Scientist: The surface this nanobody covers, on a GCN5-related N-acetyltransferase from Actinomycetes, takes in a helix, neighbouring strands and several loops.

The target is MEPGRRTERLDVRLHDYADPVVAELVEEVQQEYVVRYGGRDDTPVVPAQFRPPDGLVLVAWVDDEPAGCVAIRRAEVADPVGGPVAEMKRLYVRAAHRRNGLARALVRAAEDAAATAGYARLVLETGSRQPESIALYAAEGYEPVAAFGVYAGAPGARHLGKVLRRSPR

The starting nanobody is QVQLVESGGGLVQAGGSLRLSCTASGRTVSDLNVAWFRQAPGKEREFLATVLAPRNKAYYMDSVKGRFTISRDKGKNTVYLQMDSLKPEDTAVYYCTAAEPGGRGWDYWGQGTQVTVSS

The two are predicted to dock like this:
């Protein structure tokens, strides 16, 4: 590793789901799904789901260039533990930035945003053709949960979740 | 009953500054997700910034980032919006709003305070 590369400036910023930079990143991740699965993620989304207070879109900027994103929204799922559940969606890091721990940073930013907004749990859907994502989520403490959404019956789908640490009252 | 009361609006020259206050009653403001919105005449209401509850984490829309700062004063049960480098397009009624953490949508709204930025 060359000196100076670890000093890249990371800035995580709130964006509206309809912002052009978000649309570009979302299209890129959808094209990765086409390559890996032969189709896009068809889960219904409405931009309002990803706006405060119920949701957020975060974009990672490295040296003032957009490098990746993550979003959260309220999950409409039965929660056997009780309490409100958020869903993480659109986790994506551009190839040029993947070796810098950015995906982990975005996952942790989503967890912090969800916990701070009052969610008890964060769930997500990923798939068997994304082994790097599965490994990341396992390392971050995610565990299998009951399937949900339009891909609940899909054999390659994986549904993971993590109980969030709430702040003391 | 939770109530939010905005204050600090007024007339200011372009390039100037104002600080808006949002004082809560009926709840401790640091237990709520609090945000500022604005609405200019003939425009839809626009989200500007939020401070999320116990970790005091603030998020800003790009249109105001670097010019506006949201903060809380626990002792006064108040959320502030510091507005610097004001432009005529910042002219609007500014609303404070709050949400119960983990709830749905914004639960409580103030009545708004007018900010007018002259050129």
């Amino acid at each position: 590793m060359e000196p100076g590369r670890r000093t890249e400036r990371l800035d995580v910023r709130l964006h509206d789901y309809a912002d052009p930079v978000v649309a570009e990143l979302v299209e890129e991740v959808q094209q990765e799904y086409v390559v890996r699965y032969g189709g896009r993620d068809d889960t219904p989304v409405v931009p309002a789901q990803f706006r405060p207070p119920d949701g957020l879109v975060l974009v990672a900027w490295v040296d003032d260039e957009p490098a990746g994103c993550v979003a959260i929204r309220r999950a409409e799922v039965a929660d056997p533990v009780g309490g409100p559940v958020a869903e993480m969606k659109r986790l994506y890091v551009r190839a040029a930035h993947r070796r810098n721990g950015l995906a982990r940073a975005l996952v942790r930013a989503a967890e912090d945003a969800a916990a701070t907004a009052g969610y008890a749990r964060l769930v997500l859907e990923t798939g068997s053709r994304q082994p790097e994502s599965i490994a990341l989520y396992a390392a971050e403490g995610y565990e299998p949960v009951a399937a949900f959404g339009v891909y609940a019956g899909a054999p390659g789908a994986r549904h993971l979740g993590k109980v969030l640490r709430r702040s003391p009252r | 009953q939770v109530q939010l009361v905005e204050s600090g609006g007024g007339l200011v020259q372009a390039g100037g500054s104002l600080r808006l206050s949002c004082t809560a009653s009926g709840r401790t403001v640091s237990d709520l997700n609090v945000a500022w919105f604005r609405q200019a005449p003939g425009k839809e209401r626009e989200f500007l910034a939020t401070v999320l509850a116990p970790r005091n984490k603030a998020y800003y829309m790009d249109s105001v980032k670097g010019r506006f700062t949201i903060s809380r004063d626990k002792g006064k049960n108040t959320v502030y919006l510091q507005m610097d480098s004001l432009k005529p397009e910042d002219t609007a009624v500014y609303y404070c709003t709050a949400a119960e953490p983990g709830g749905r949508g914004w639960d409580y709204w103030g009545q708004g305070t007018q900010v007018t930025v002259s050129s």

Numbering runs sequentially along each chain, without an antibody scheme.

Colleague: All the structures and binding changes here are computed predictions, not observations.

Scientist: In the first round, does G105→P in CDR3 make the nanobody a worse binder?

Colleague: Yes, it is predicted to be far worse. The glycine's backbone hydrogen-bonds to target D54, while the variant has no reliable pose. Proline's ring may restrict the loop too much. The starting design remains the current lead.

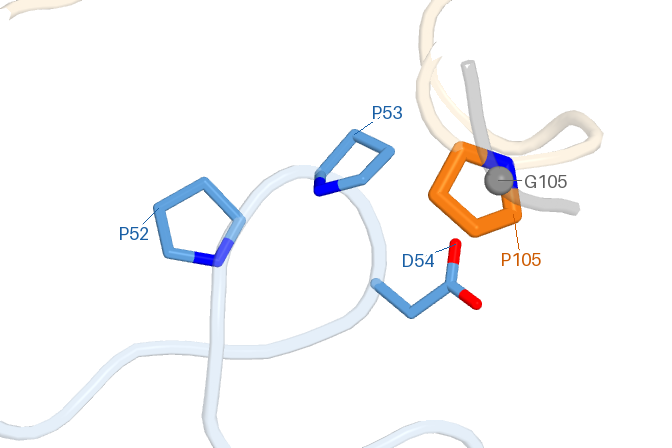
G105→P overlaid on the earlier pose near target P52, P53 and D54, with the old side chain gray, the new orange and the target blue. Dashes in these pictures mark polar contacts in a single prediction; only those that persist from model to model count as bonds in the text.

Scientist: Does Y59→I + P101→E leave binding unchanged?

Colleague: No, predicted binding goes down. In CDR2, Y59 rests against target L14, L56 and L58, while P101 in CDR3 only grazes target A117 and G118. The variant cannot be placed with confidence, and neither mutation can be singled out.

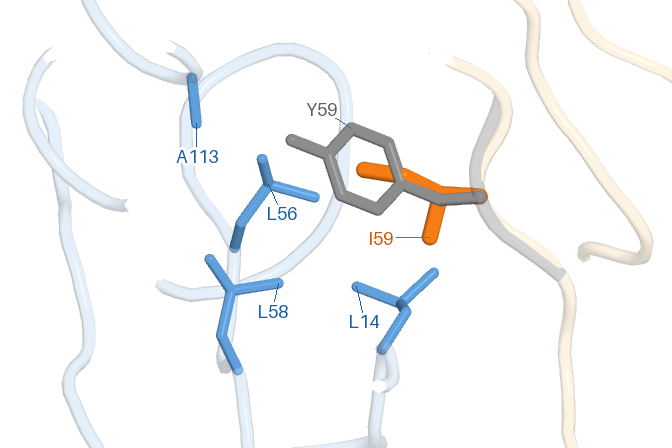
Y59→I overlaid on the earlier pose near target L14, L56, L58 and A113.

Scientist: Which way does L52→Y in CDR2 shift affinity?

Colleague: Upward, in the prediction. Leucine touches target T116; tyrosine reaches both T116 and A117, and binder K57 also settles against T116. The broader ring probably covers this helix better. This becomes the current lead.

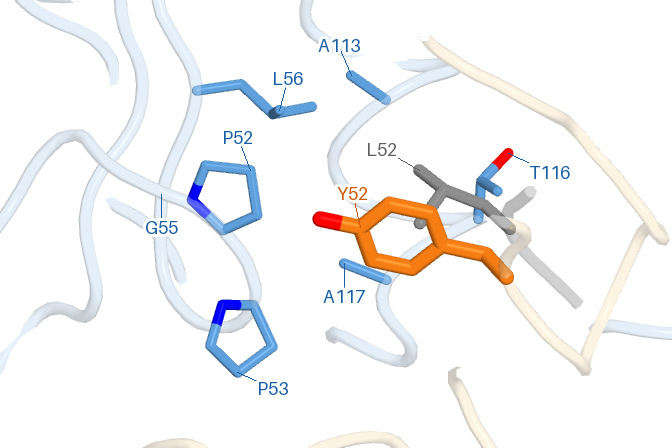
L52→Y near target P53, T116 and A117.

Scientist: Does Y52→F tend to improve or spoil binding?

Colleague: It is expected to spoil it, so tyrosine stays. The contacts with target T116 and A117 give way to an uncertain pose. Only the hydroxyl is removed, which suggests it matters alongside the ring.

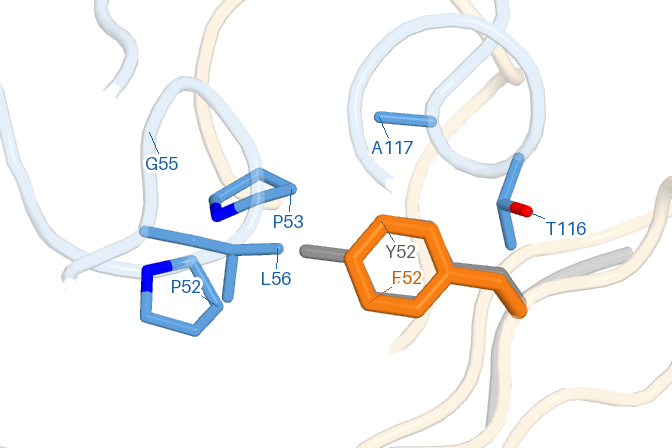
Y52→F near target P53, T116 and A117.

Scientist: Is the G102→L variant a weaker binder than the current lead?

Colleague: No, it is predicted to be better, and is carried forward. This CDR3 position keeps its backbone hydrogen bond to target R74 and trades another, to A117, for packing against P84 and G118. Leucine plausibly fills space that glycine leaves empty. Binder Y59 also gains target A113, and binder K65 hydrogen-bonds to the backbone of target V12.

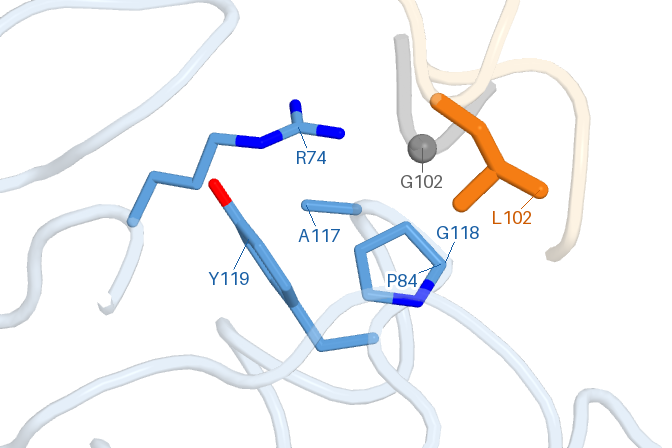
G102→L near target R74, P84, A117 and G118.

Scientist: Does binding stay the same with P54→K in CDR2?

Colleague: Yes, about the same by prediction. Proline brushes target S167, and lysine merely brushes A115, T116 and G118. Binder L102 picks up target Y119, while binder R104 loses its salt bridge to target E76. The current lead keeps proline.

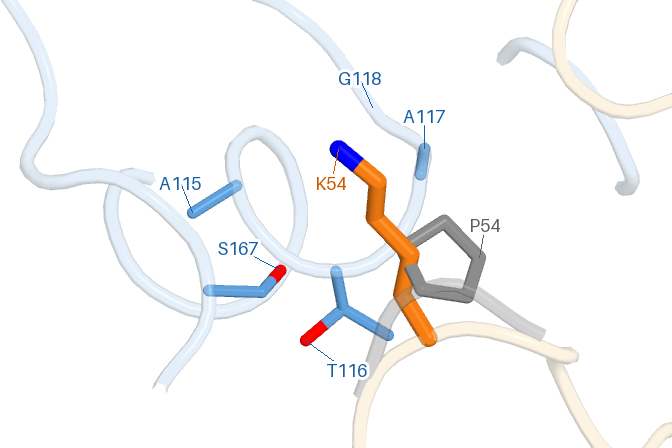
P54→K near target A115, T116, G118 and S167.

Scientist: In which direction does V29→L in CDR1 move affinity?

Colleague: Predicted affinity rises, and this becomes the current lead. Neither side chain touches the target consistently, so the contacts offer no explanation.

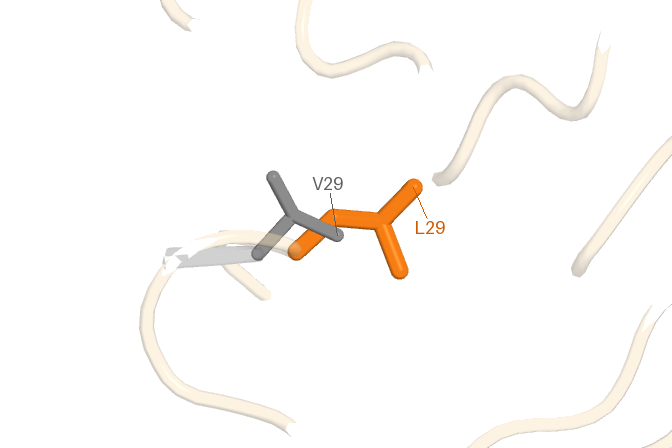
V29→L, with no target residue close enough to draw.

Scientist: Does G105→S help or hurt?

Colleague: Seemingly neither, in the model. Serine gives up the backbone hydrogen bond to target D54 and only skims P53, and binder G103 loses its bond to target R74. Those bonds appear dispensable here, though glycine stays.

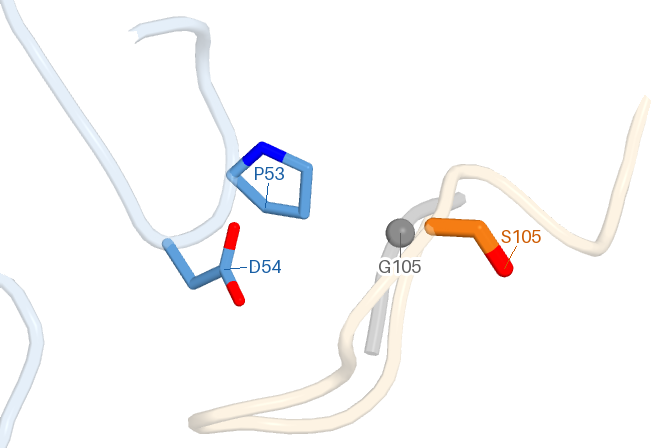
G105→S near target P53 and D54.

Scientist: Is N56→D + D107→K worse than the current lead?

Colleague: No, predicted binding is better, and both are kept. Neither position, in CDR2 and CDR3 respectively, holds a lasting target contact before or after. Binder Y59 gains contact with target L14, and binder L102 with target A117 and Y119. Meanwhile binder D62 lets go of target L14 and H15, and binder G103 of target R74. Any benefit looks indirect and cannot be assigned to either mutation.

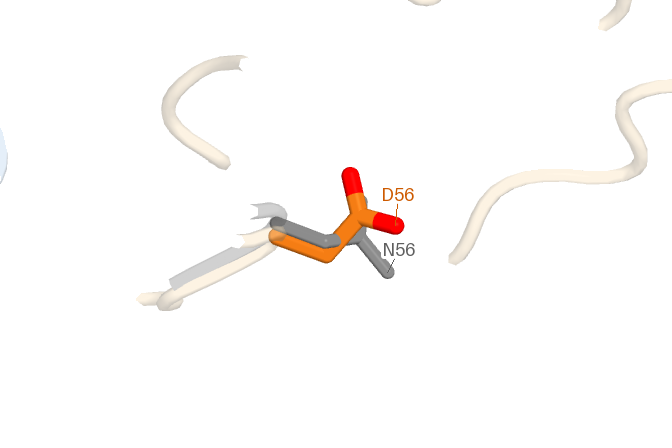
N56→D, with no target residue close enough to draw.

Scientist: Does A99→L + R104→K, both in CDR3, leave binding as it is?

Colleague: No, computed binding falls sharply. Position 99 touches target P53 either way. Lysine at 104 still lies against target R74, but lacks arginine's salt bridge to E76 and backbone bond to D54. Binder L102 also loses target A117 and Y119. Arginine's longer reach may matter, but so may leucine's added bulk.

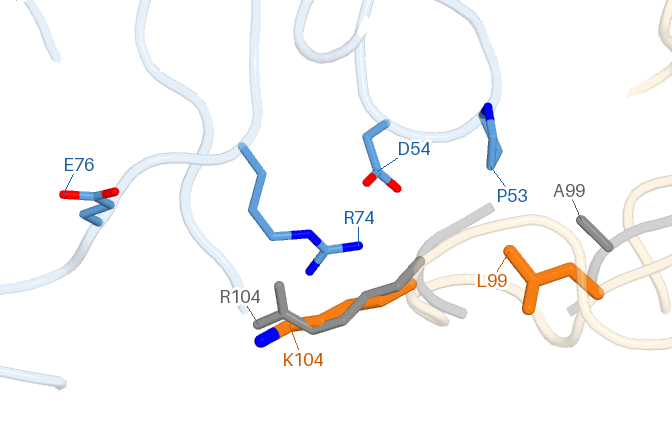
A99→L + R104→K near target P53, D54, R74 and E76.

Scientist: Which way does Y59→F take affinity?

Colleague: Downward, by prediction. Tyrosine spans target L14, L56, L58 and A113, whereas phenylalanine keeps only L56 and A113. The hydroxyl may help position the ring across this hydrophobic patch.

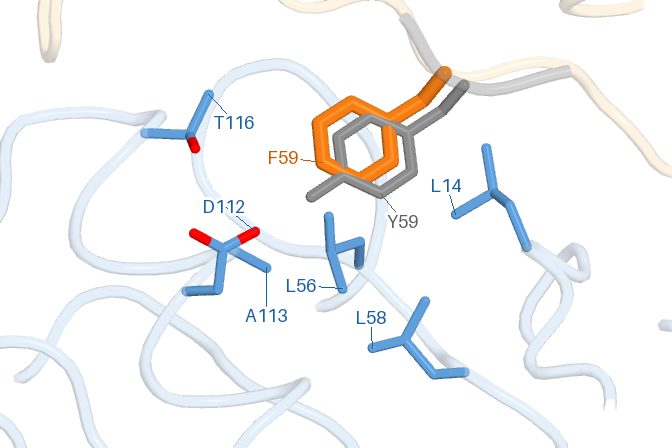
Y59→F near target L14, L56, L58 and A113.

Scientist: Does K57→I + G105→P improve binding or spoil it?

Colleague: It is predicted to spoil it. Isoleucine touches target T116 as lysine does, while proline exchanges the backbone bond to target D54 for packing on P53. Binder R55 loses its salt bridge to target D112 and its hold on T116. Proline is unfavorable alone in the first round, but isoleucine's share is unclear.

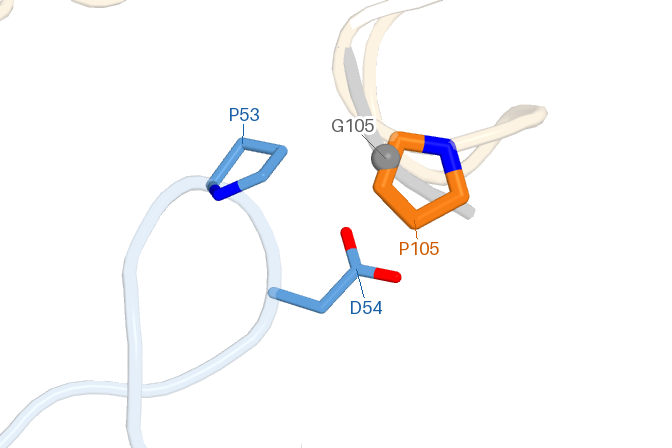
G105→P near target P53 and D54.

Scientist: Is Y59→W worse than the current lead?

Colleague: Yes, worse in the prediction. Tryptophan retains the three target leucines but loses A113. In the binder's framework, D62 and K65 lose their salt bridges to target R13 and D11, and M61 loses target H15. The larger ring may nudge that stretch away.

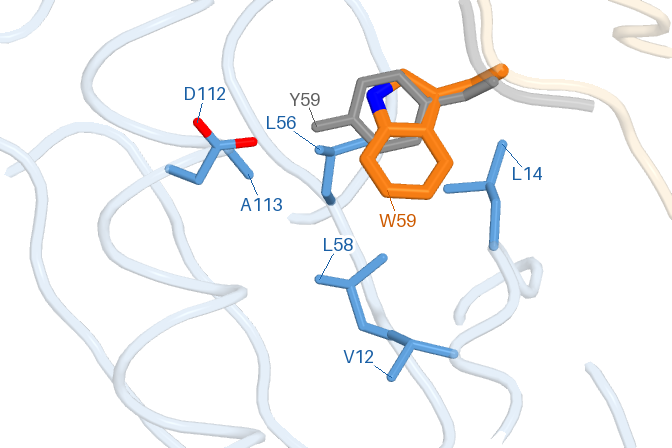
Y59→W near target L14, L56, L58 and A113.

Scientist: Does Y59→I on its own leave binding unchanged?

Colleague: No, modelled binding declines. Isoleucine reaches only target L14, and binder R55 parts from target D112 and T116. Hydrophobicity alone seems insufficient, since a short, branched side chain cannot span the patch.

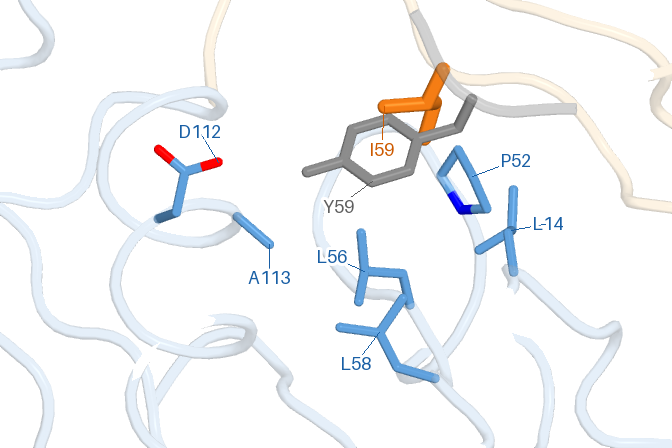
Y59→I near target L14, L56, L58 and A113.

Scientist: Where does Y52→R + R104→K send affinity?

Colleague: Far downward, in the prediction, with no dependable pose. In the current lead, Y52 sits against target P53, T116 and A117 and hydrogen-bonds to the backbone of P53, while R104 pairs with target E76. Arginine may suit that largely nonpolar site poorly. R104→K has now featured in two large predicted losses, but never alone.

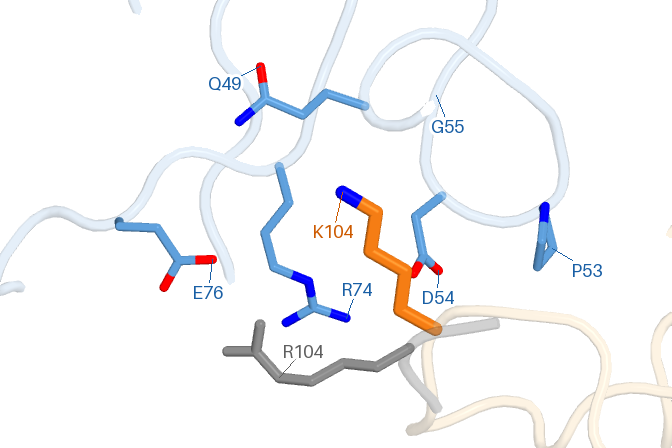
R104→K overlaid on the earlier pose near target D54, R74 and E76.

Scientist: On the current lead, does Y52→F help or harm binding?

Colleague: It is predicted to harm it again. Phenylalanine preserves the packing on target P53, T116 and A117 but loses the hydrogen bond to the backbone of P53, pointing to the hydroxyl as an anchor. Binder R104 also loses its bond to target D54, and binder R55 its packing on target T116.

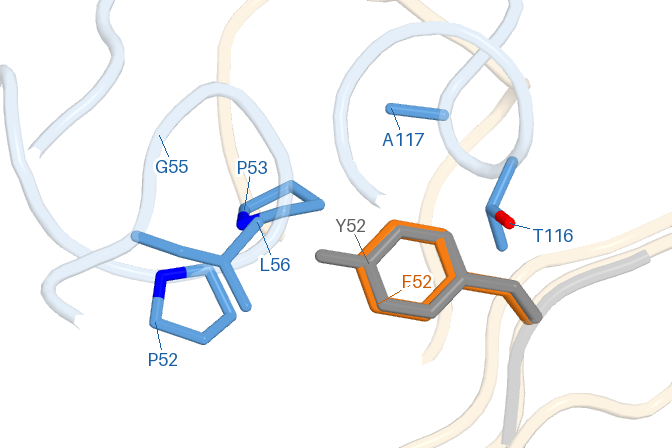
Y52→F near target P53, T116 and A117.

Scientist: Is the W106→S variant, in CDR3, a poorer binder?

Colleague: Yes, far poorer by prediction, and its pose is unresolved. Tryptophan lies against target P52 and P53 and hydrogen-bonds to the backbone of P52. Aromatic rings pack well on prolines, and serine is probably too small to substitute.

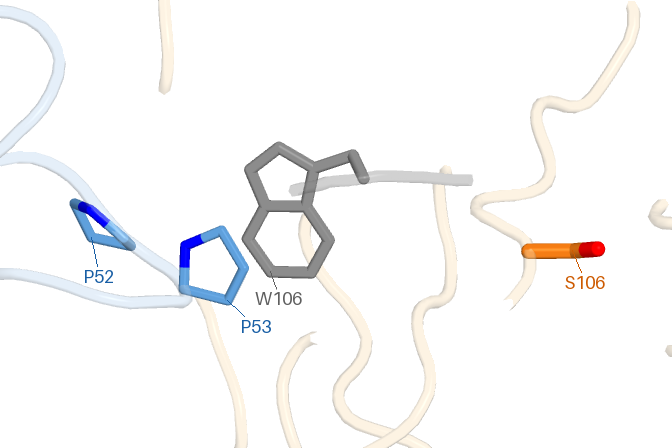
W106→S overlaid on the earlier pose near target P52 and P53.

Scientist: Does K57→Q in CDR2 leave binding unchanged?

Colleague: No, predicted binding drops steeply. Glutamine still touches target T116, but binder R55 loses target D112 and T116, as it does in the variant carrying isoleucine at 57. Lysine may help hold this loop in place, perhaps through its positive charge near the target's acidic D112.

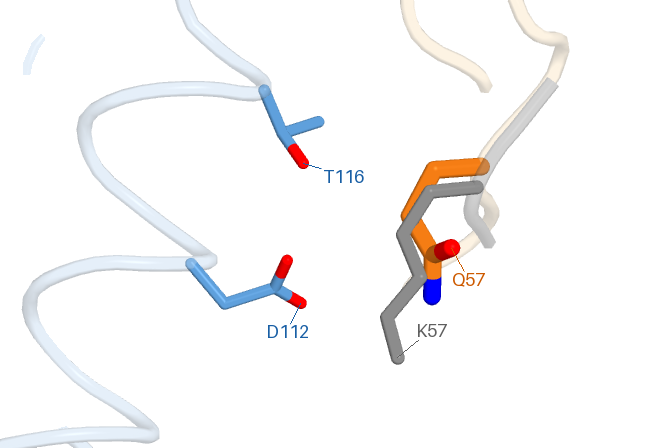
K57→Q near target D112 and T116.

Scientist: Which design is best overall?

Colleague: The one carrying V29→L + L52→Y + N56→D + G102→L + D107→K. It is predicted to bind far better than the start, with a confidently modelled interface.

Its sequence is QVQLVESGGGLVQAGGSLRLSCTASGRTLSDLNVAWFRQAPGKEREFLATVYAPRDKAYYMDSVKGRFTISRDKGKNTVYLQMDSLKPEDTAVYYCTAAEPLGRGWKYWGQGTQVTVSS

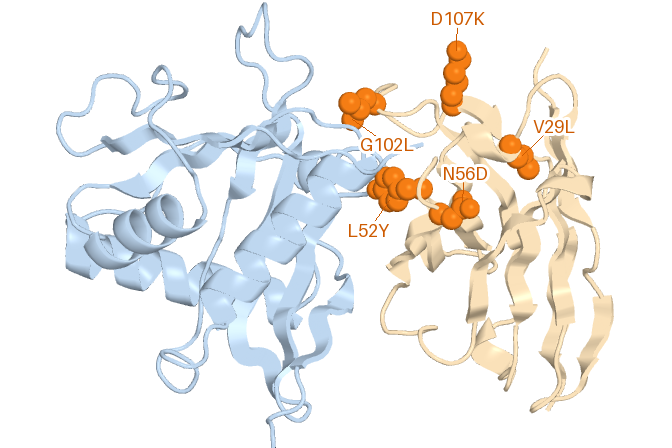
The final complex, with the target pale blue, the binder pale orange and side chains that differ from the start as orange spheres.

Scientist: What does this target want from a binder?

Colleague: The predictions favor well-fitted aromatic rings. Binder Y59 covers the target's L14, L56, L58 and A113 patch, binder Y52 links the target's P53 loop to its helix, and binder W106 lies over target P52 and P53. Leucine at binder position 102 adds packing around target P84 and A117 to Y119.

Around these, the favored design keeps complementary charges: binder R55 with target D112, apparently supported by binder K57, and binder R104, D62 and K65 with target E76, R13 and D11 respectively. Binder positions 54 and 105 tolerate lysine and serine respectively, and mutations outside the contact surface can help.

The predictions argue against replacing either tyrosine, even with phenylalanine, shrinking binder W106, or putting glutamine at binder position 57 or proline at 105. Lysine at binder position 104 is also suspect, though its own effect is never isolated.